# Fitting a minibinder to a helical, hydrophobic site

A patch of leucine, isoleucine and phenylalanine poses a particular chemical problem. Nonpolar surfaces offer few directional bonds, so a partner must match their shape while also accommodating the charged groups nearby. The site considered here is a largely helical patch of this kind on a bacterial vitellogenin domain-containing protein.

Target sequence: MYNYISIQPYKIQQNQYIPCQLPQGNRNYTIVDKNKVDHFVSQKEAALPYLTDILIHSNNETQIVETLHIVNSMLDNGVKGIEKMYPVLSRFNNTTSPNIQTYLAGIYRKTQVPDAFGPLIKMLIQNSIRPQTSNFDPNEEIGGAILSYISDRFKNQPQK

The starting binder has 63 residues and meets the target mainly through its second and third helices.

Starting sequence: MFFSLYSPRFYRYIRRRIKNEERRDFALAVYDELFPFFEENGSYTEEEAARVLFFFYRLVRRR

Modelled complex:
Amino acid sequence: MYNYISIQPYKIQQNQYIPCQLPQGNRNYTIVDKNKVDHFVSQKEAALPYLTDILIHSNNETQIVETLHIVNSMLDNGVKGIEKMYPVLSRFNNTTSPNIQTYLAGIYRKTQVPDAFGPLIKMLIQNSIRPQTSNFDPNEEIGGAILSYISDRFKNQPQK
Amino acid sequence: MFFSLYSPRFYRYIRRRIKNEERRDFALAVYDELFPFFEENGSYTEEEAARVLFFFYRLVRRR
């Protein structure tokens, strides 16, 4: 019996996601390279472990925002399983970053994870106490997410 | 109890300020969902709850 150990299984176990090698955008919070987004959308569920690992370990706001933007775009393109990322996403529920809050609220609106409703309310309250320091208001997206949760419940009450 | 102290005031405010019946009914439904949440999560102050309710009043009014 021949013992051949392939070094390639380690690389092959990066599975069906490909780490993005495109230049990361050096713009404000909201613009991510379309080719990068399309790459991750095309990888579908196979990209989720890689994106999850970034969210667990990163302390770089630009990288976190880019990752949350990609996840939002994956939701818009019908990628499944993202609701299971809530334990990792919830790490950011207490952030003061308007960019992180905006994309996080977008994910919660689209996944409708029940445990996110209270955190959305808390984010809204905390933002209303602080002066707005960005050129956009994250409470527009947070409020929209909260209304989406309420609207779903309102639609599901057939009496009255 | 928080809900009983604020509910009539906010409902009266909504009825007085939003004339379109469909938008008014939706605003009232939003408030109906939020009051139980604040009552169940009693760690919020009355001022914090009022800020949230007034934010949604403005948001729904623009709709």

All structures and binding outcomes here come from computation, and none is measured. Each candidate is made from, and compared with, the parent sequence, meaning the best design so far. Changes always refer to the binder.

## Candidate 1: E33L

E33, in helix 2, lies against the target's I150 and forms a salt bridge with its R153. With leucine here, predicted affinity decreases, and the model finds no reliable placement for the binder. Leucine could suit I150 but cannot pair with arginine, so the missing charge is a likely cause. The parent sequence stands.

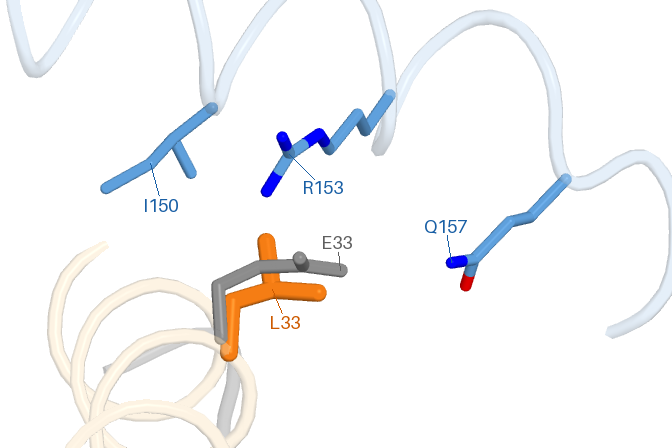
E33L is overlaid on the earlier pose near I150 and R153, with the old side chain gray, the new one orange and target residues blue. In every panel, a dashed line is a polar contact in that particular model; the text follows the consensus of the predictions, so the two can differ.

## Candidate 2: L34M, Y44R and F55Y

L34 in helix 2 touches the target's I150, the loop residue Y44 covers its I125, and F55 in helix 3 meets its L124 and N139. The candidate ranks lower and is set aside. Its binding arrangement is too uncertain to yield new contacts. Both a charge beside I125 and a hydroxyl near L124 might be awkward, but the effects cannot be separated.

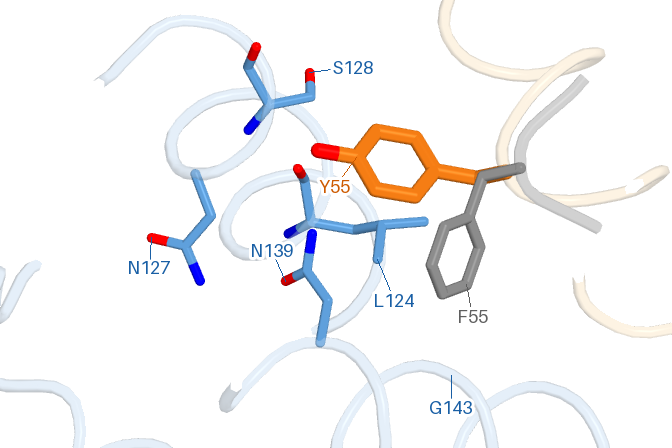
F55Y is superimposed on the earlier pose beside target residues L124, S128 and N139.

## Candidate 3: V60I

V60, near the end of helix 3, has no persistent contact with the target. Isoleucine is predicted to improve binding, and V60I enters the parent sequence. The new side chain reaches the target's L147, suggesting that one extra carbon is enough to extend the nonpolar interface.

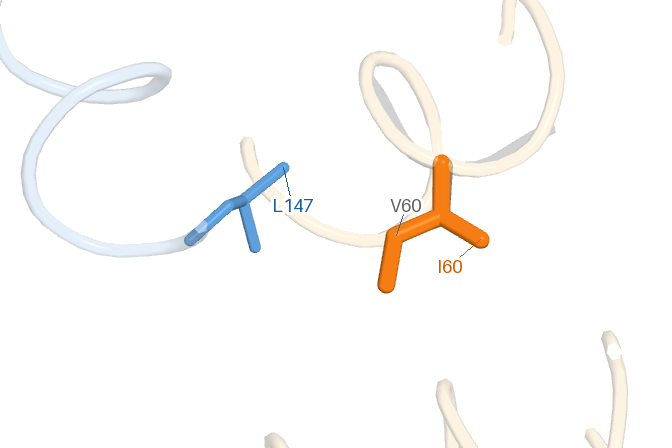
V60I is shown with the target's L147.

## Candidate 4: F38Y, E48Y and F55L

In the current parent sequence, F38 rests against the target's I125, E48 against I129, and F55 against L124 and N139. Predicted affinity decreases sharply, no dependable pose emerges, and the changes are dropped. Leucine may cover less surface than the ring it replaces, although either new tyrosine could also be responsible.

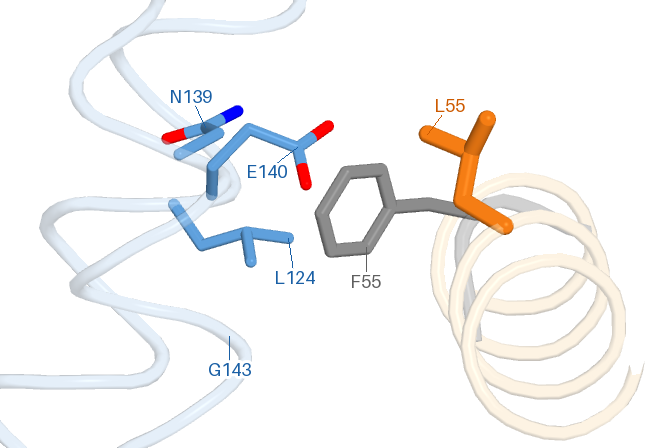
F55L is placed on the earlier pose among target residues L124, N139, E140 and G143.

## Candidate 5: A29F, F37W and E48Q

In helix 2, A29 touches the target's F154, while F37 lies over G118 and I121. In helix 3, E48 adjoins the target's I129. This candidate comes out far ahead in the prediction, and all three changes are carried forward.

F29 spreads across the target's I150, R153, F154 and Q157. W37 keeps the same partners, with a broader ring over a glycine that leaves room for it. Q48 stays against I129 and hydrogen-bonds to its backbone; unlike glutamate, an amide can donate such a bond. Elsewhere, the binder's R58 gains a salt bridge to the target's E140, while F26 loses touch with L147. Greater aromatic coverage and removal of a charge beside isoleucine are both plausible benefits, but no single change can take the credit.

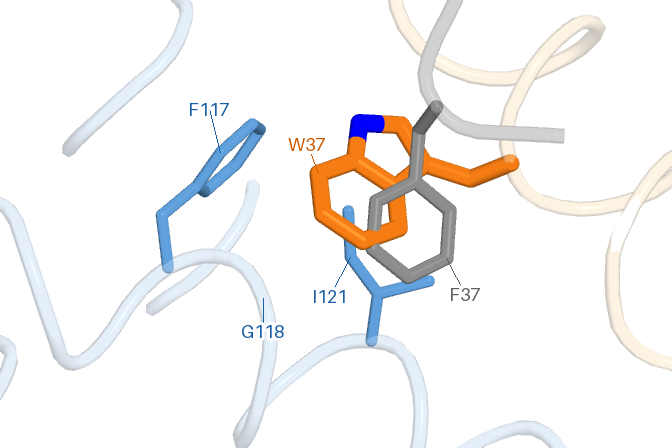
F37W appears beside target residues F117, G118 and I121.

## Candidate 6: L59R

L59, in helix 3, sits against the target's G143 and L147. Arginine is predicted to impair binding severely, so leucine stays. R59 still touches L147 and forms a salt bridge with the target's E140, but it leaves G143. Glycine has no side chain, which lets a compact nonpolar group settle close to the helix. The new ion pair apparently does not repay the loss of that fit.

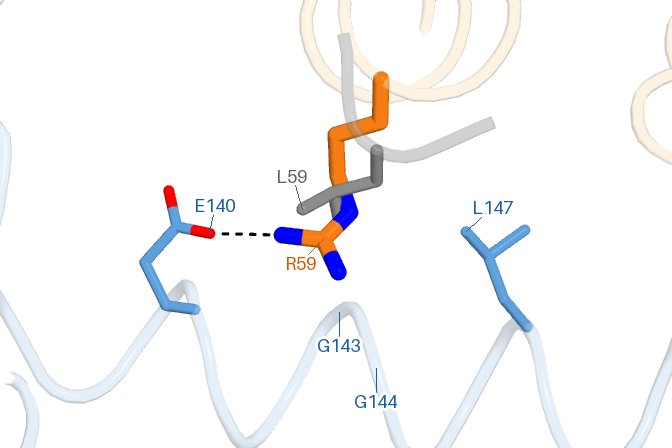
L59R is drawn with target residues E140, G143, G144 and L147.

## Candidate 7: V30T

V30, in helix 2, contacts the target's L147 and I150. Threonine leaves predicted affinity essentially unchanged and is not adopted. T30 retains only I150, and the binder's Q48 loses its backbone hydrogen bond. Threonine's valine-like shape may explain the tolerance, and neither lost interaction seems essential.

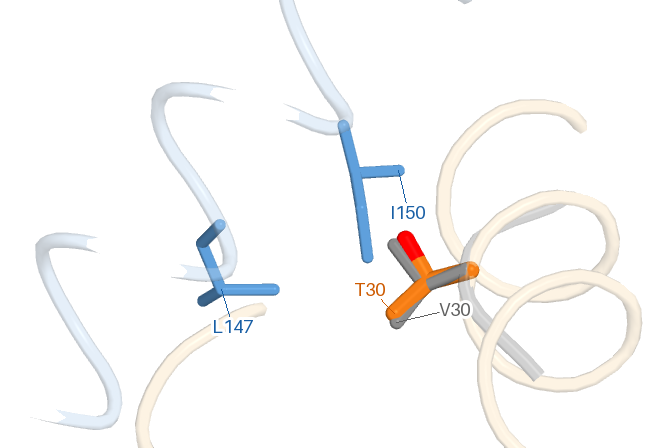
V30T is shown next to the target's L147 and I150.

## Candidate 8: M1P, F35I and W37F

M1 and F35 make no steady contact with the target, whereas W37 covers its G118 and I121. The candidate ranks much lower, leaving the parent sequence in place. F37 keeps those partners, and P1 and I35 remain off the interface. However, the binder loses the Q48 hydrogen bond and the contacts of F55 and R58 with the target's E140. The smaller ring may seat the binder less well, but the other changes could equally disturb its fold.

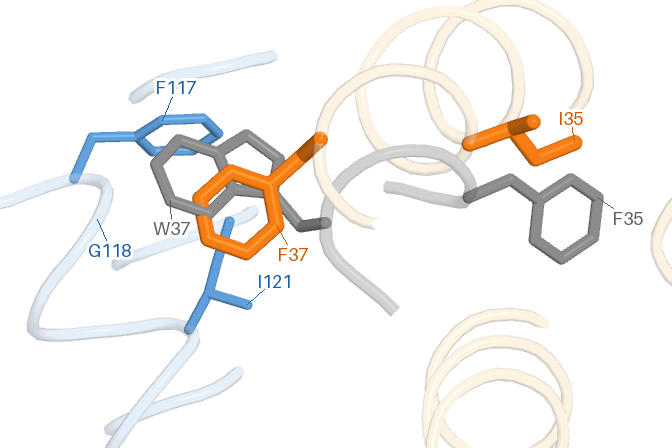
W37F and F35I are shown with target residues F117, G118 and I121.

## Candidate 9: F26W, L59I and I60F

F26, in helix 2, meets the target's I150, S151 and F154. L59 touches its G143 and L147, and I60 also touches L147. Together, the changes are predicted to impair binding and are not kept. The pose shifts: W26 adds L147 to its partners and F60 maintains that contact, but I59 no longer holds the target. Isoleucine branches closer to the backbone than leucine and may fit poorly here, or the larger rings may push it away.

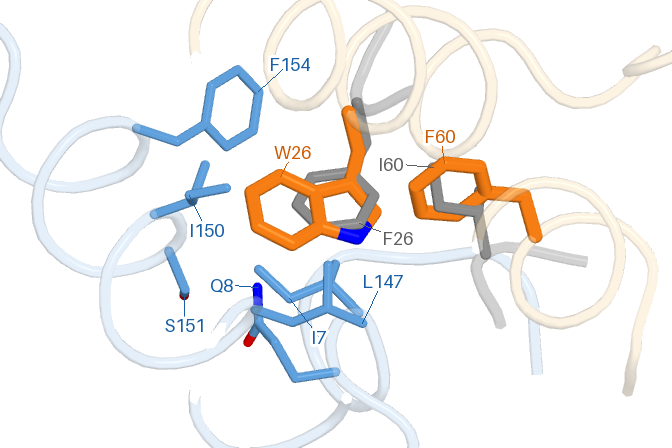
F26W and I60F, with the old binder laid onto the new pose, appear with target residues including L147, I150, S151 and F154.

## Candidate 10: D25E

D25, in helix 2, lies beside the target's F154. The prediction puts this candidate about level with the parent sequence, which is retained. E25 touches the same residue, so the extra methylene seems to add little while preserving the charge.

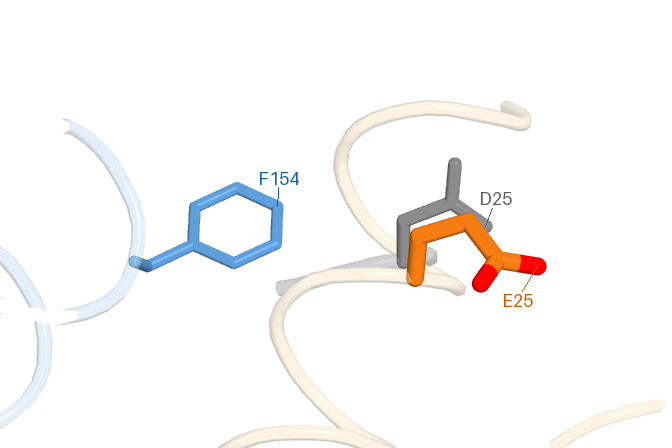
D25E is drawn beside the target's F154.

## Candidate 11: F38N, Q48E and F55M

F38 contacts the target's I121 and I125, Q48 bonds to the backbone of I129, and F55 spans L124, N139, E140 and G143. The candidate falls far behind in the prediction and is discarded. Without a trustworthy pose, any explanation is tentative, but removing two aromatic rings and an amide donor could weaken several parts of the interface at once.

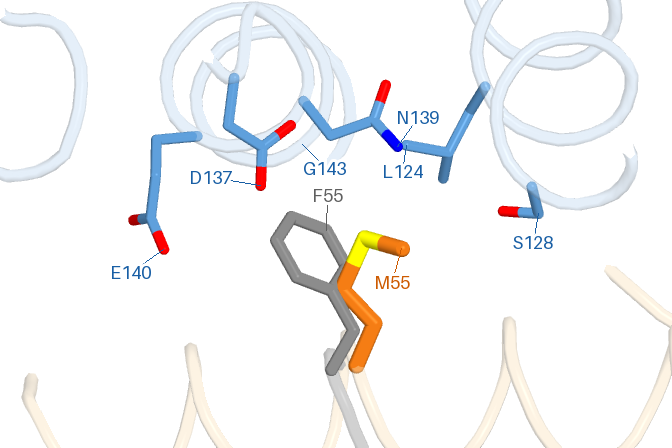
F55M is shown near target residues L124, N139, E140 and G143.

## Candidate 12: Y11K and Q48E

Y11, in helix 1, has no lasting target contact, while Q48 touches the target's I129 and hydrogen-bonds to its backbone. Predicted affinity decreases, and neither change is retained. K11 stays off the interface, and E48 touches I129 without the bond. That bond also vanishes at no evident cost with V30T, so a charge beside isoleucine may be the greater problem. An indirect effect of Y11K remains possible.

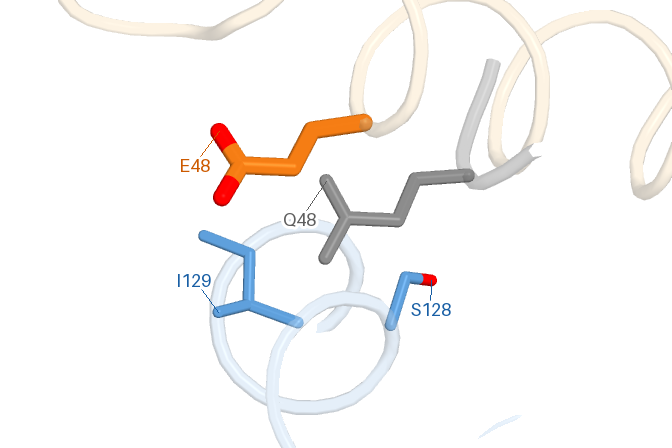
Q48E is shown with the target's S128 and I129.

## Candidate 13: F3L and D25E

F3, in helix 1, makes no regular contact with the target, and D25 adjoins its F154. This pair ranks higher, and both changes join the parent sequence. L3 remains away from the target, and E25 keeps F154. The binder's W37 and Q48 gain contact with the target's I125, and R51 with S128, while Q48 loses its bond to I129. Since D25E alone makes little difference, F3L probably contributes, alone or in combination. Its contacts do not explain how.

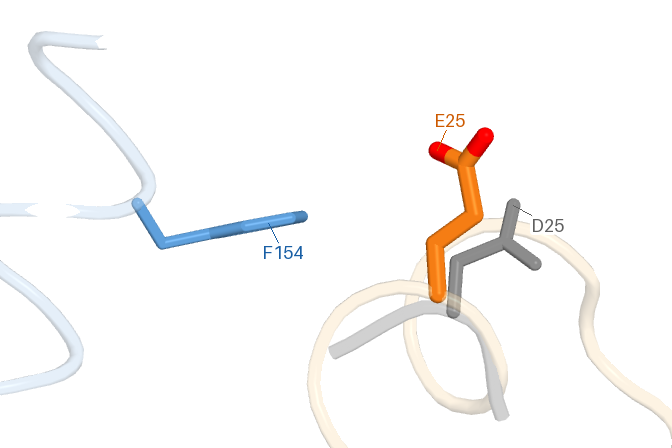
D25E appears beside the target's F154, with the old binder superimposed on the new pose.

## Candidate 14: E46K and L59R

E46, in helix 3, has no stable target partner, and L59 still lies against the target's G143 and L147. Predicted affinity decreases steeply, so the pair is dropped. K46 makes no steady contact. R59 retains L147 and engages the target's E140 through both a salt bridge and a backbone hydrogen bond, but leaves G143. The resemblance to candidate 6 points to arginine as the likely cause.

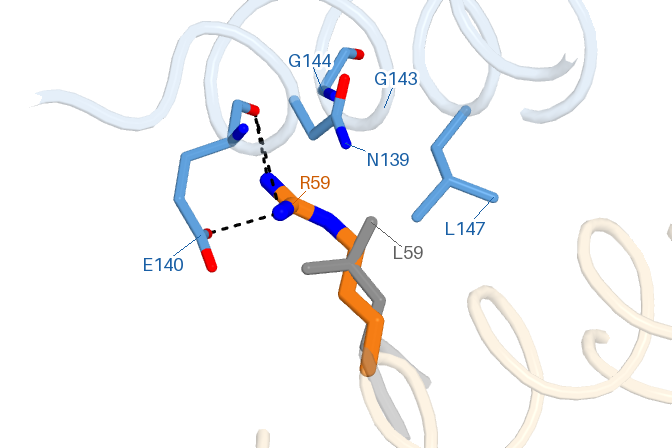
L59R is pictured with target residues N139, E140, G143 and L147.

## Candidate 15: F2N, L5A and L59R

F2 and L5 lie in helix 1, off the interface, while L59 covers the target's G143 and L147. The candidate ranks far lower and is not kept. Neither N2 nor A5 settles against the target, and R59 again trades G143 for polar bonds to E140. The smaller helix 1 residues might loosen the fold, but L59R could account for the decline by itself.

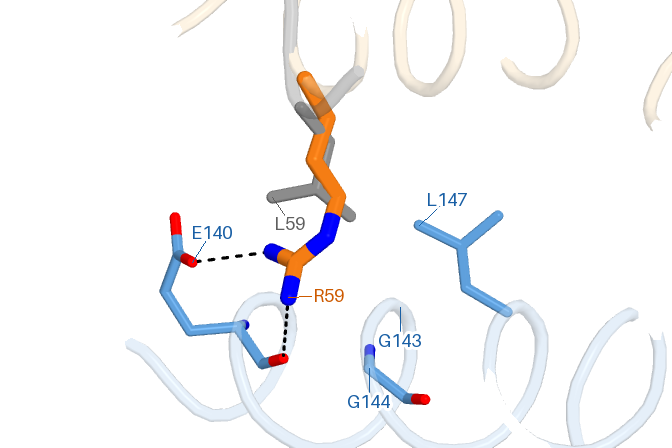
L59R is shown among target residues E140, G143, G144 and L147.

## Candidate 16: L59R

Here the leucine facing the target's G143 and L147 is the only residue changed in the current parent sequence. The change is predicted to impair binding greatly, and L59 is retained. R59 makes the same bonds to the target's E140, keeps L147 and loses G143. This isolates the effect: additional polar bonds do not appear to compensate for displacing a well-fitted nonpolar side chain.

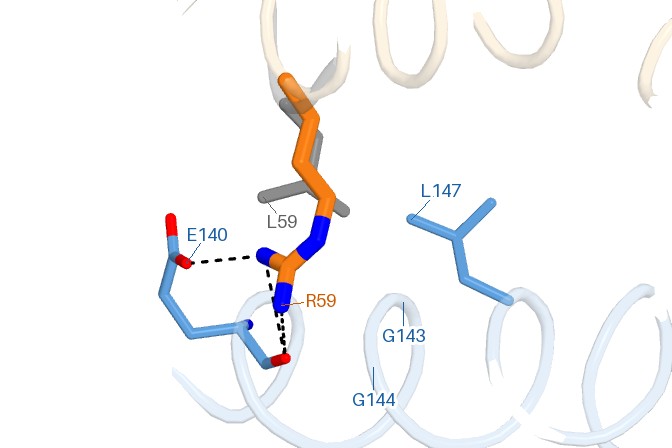
L59R is drawn near the target's E140, G143 and L147.

## Candidate 17: R17K, Q48E and L59R

R17, in helix 1, has no steady target contact. Q48 now touches the target's I125 and I129 and bonds to the I125 backbone, while L59 meets G143 and L147. The candidate comes out far behind in the prediction and is set aside. K17 stays off the interface, E48 keeps its neighbors without the hydrogen bond, and R59 again turns to E140. The binder's W37 also loses the target's K122 and I125. L59R probably explains much of the result, leaving the other changes' shares unknown.

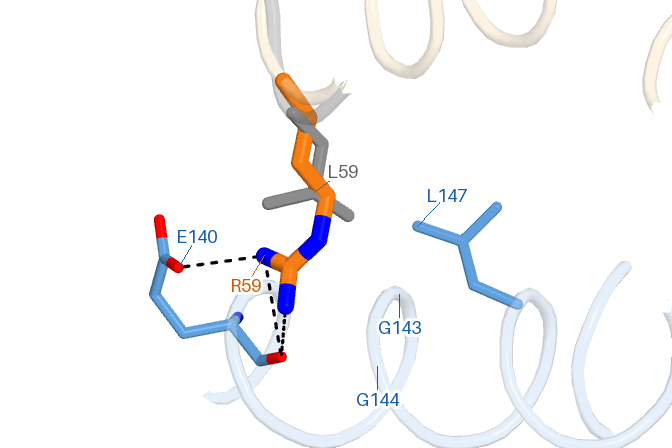
L59R appears alongside target residues E140, G143, G144 and L147.

## The resulting design

The best design is candidate 13, which carries F3L, D25E, A29F, F37W, E48Q and V60I. It ranks far higher than the starting binder, and its interface is predicted with confidence.

Final sequence: MFLSLYSPRFYRYIRRRIKNEERREFALFVYDELFPWFEENGSYTEEQAARVLFFFYRLIRRR

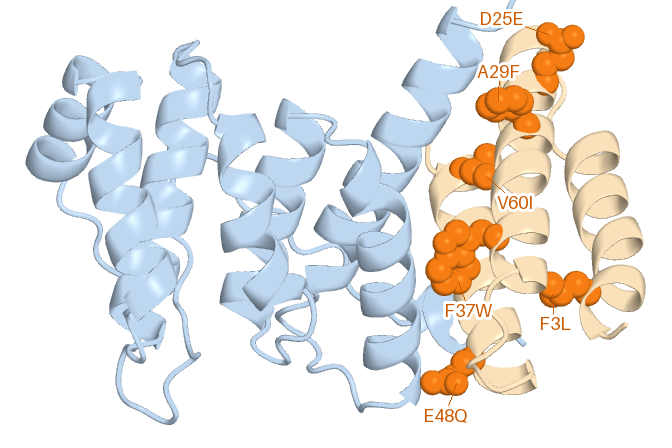
The final complex shows the target in pale blue and the binder in pale orange, with side chains that differ from the start as orange spheres.

## What this target wants from a binder

The predictions favor broad nonpolar coverage from two helices. On helix 2, the binder's F26 and F29 cover the target's I150 and F154, while W37 spans F117, G118, I121, K122 and I125, supported at I125 by F38 and Y44. Position 30 accepts valine or threonine. On helix 3, V52, F55 and F56 surround the target's L124, and F56 and L59 cover G143 and L147. Isoleucine is favored over valine at position 60, although its L147 contact does not persist in the final model.

Polar groups suit the margins. The binder's E33 pairs with the target's R153, R62 pairs with E140, and R51 bonds to the S128 backbone. Neutral glutamine appears preferable to glutamate at position 48, though that change is never tested alone.

The predictions argue against removing the charge at position 33 and, more tentatively, against replacing F38 or F55, which are changed only in combinations. Most clearly, they favor leucine over arginine at position 59, even though arginine offers a salt bridge.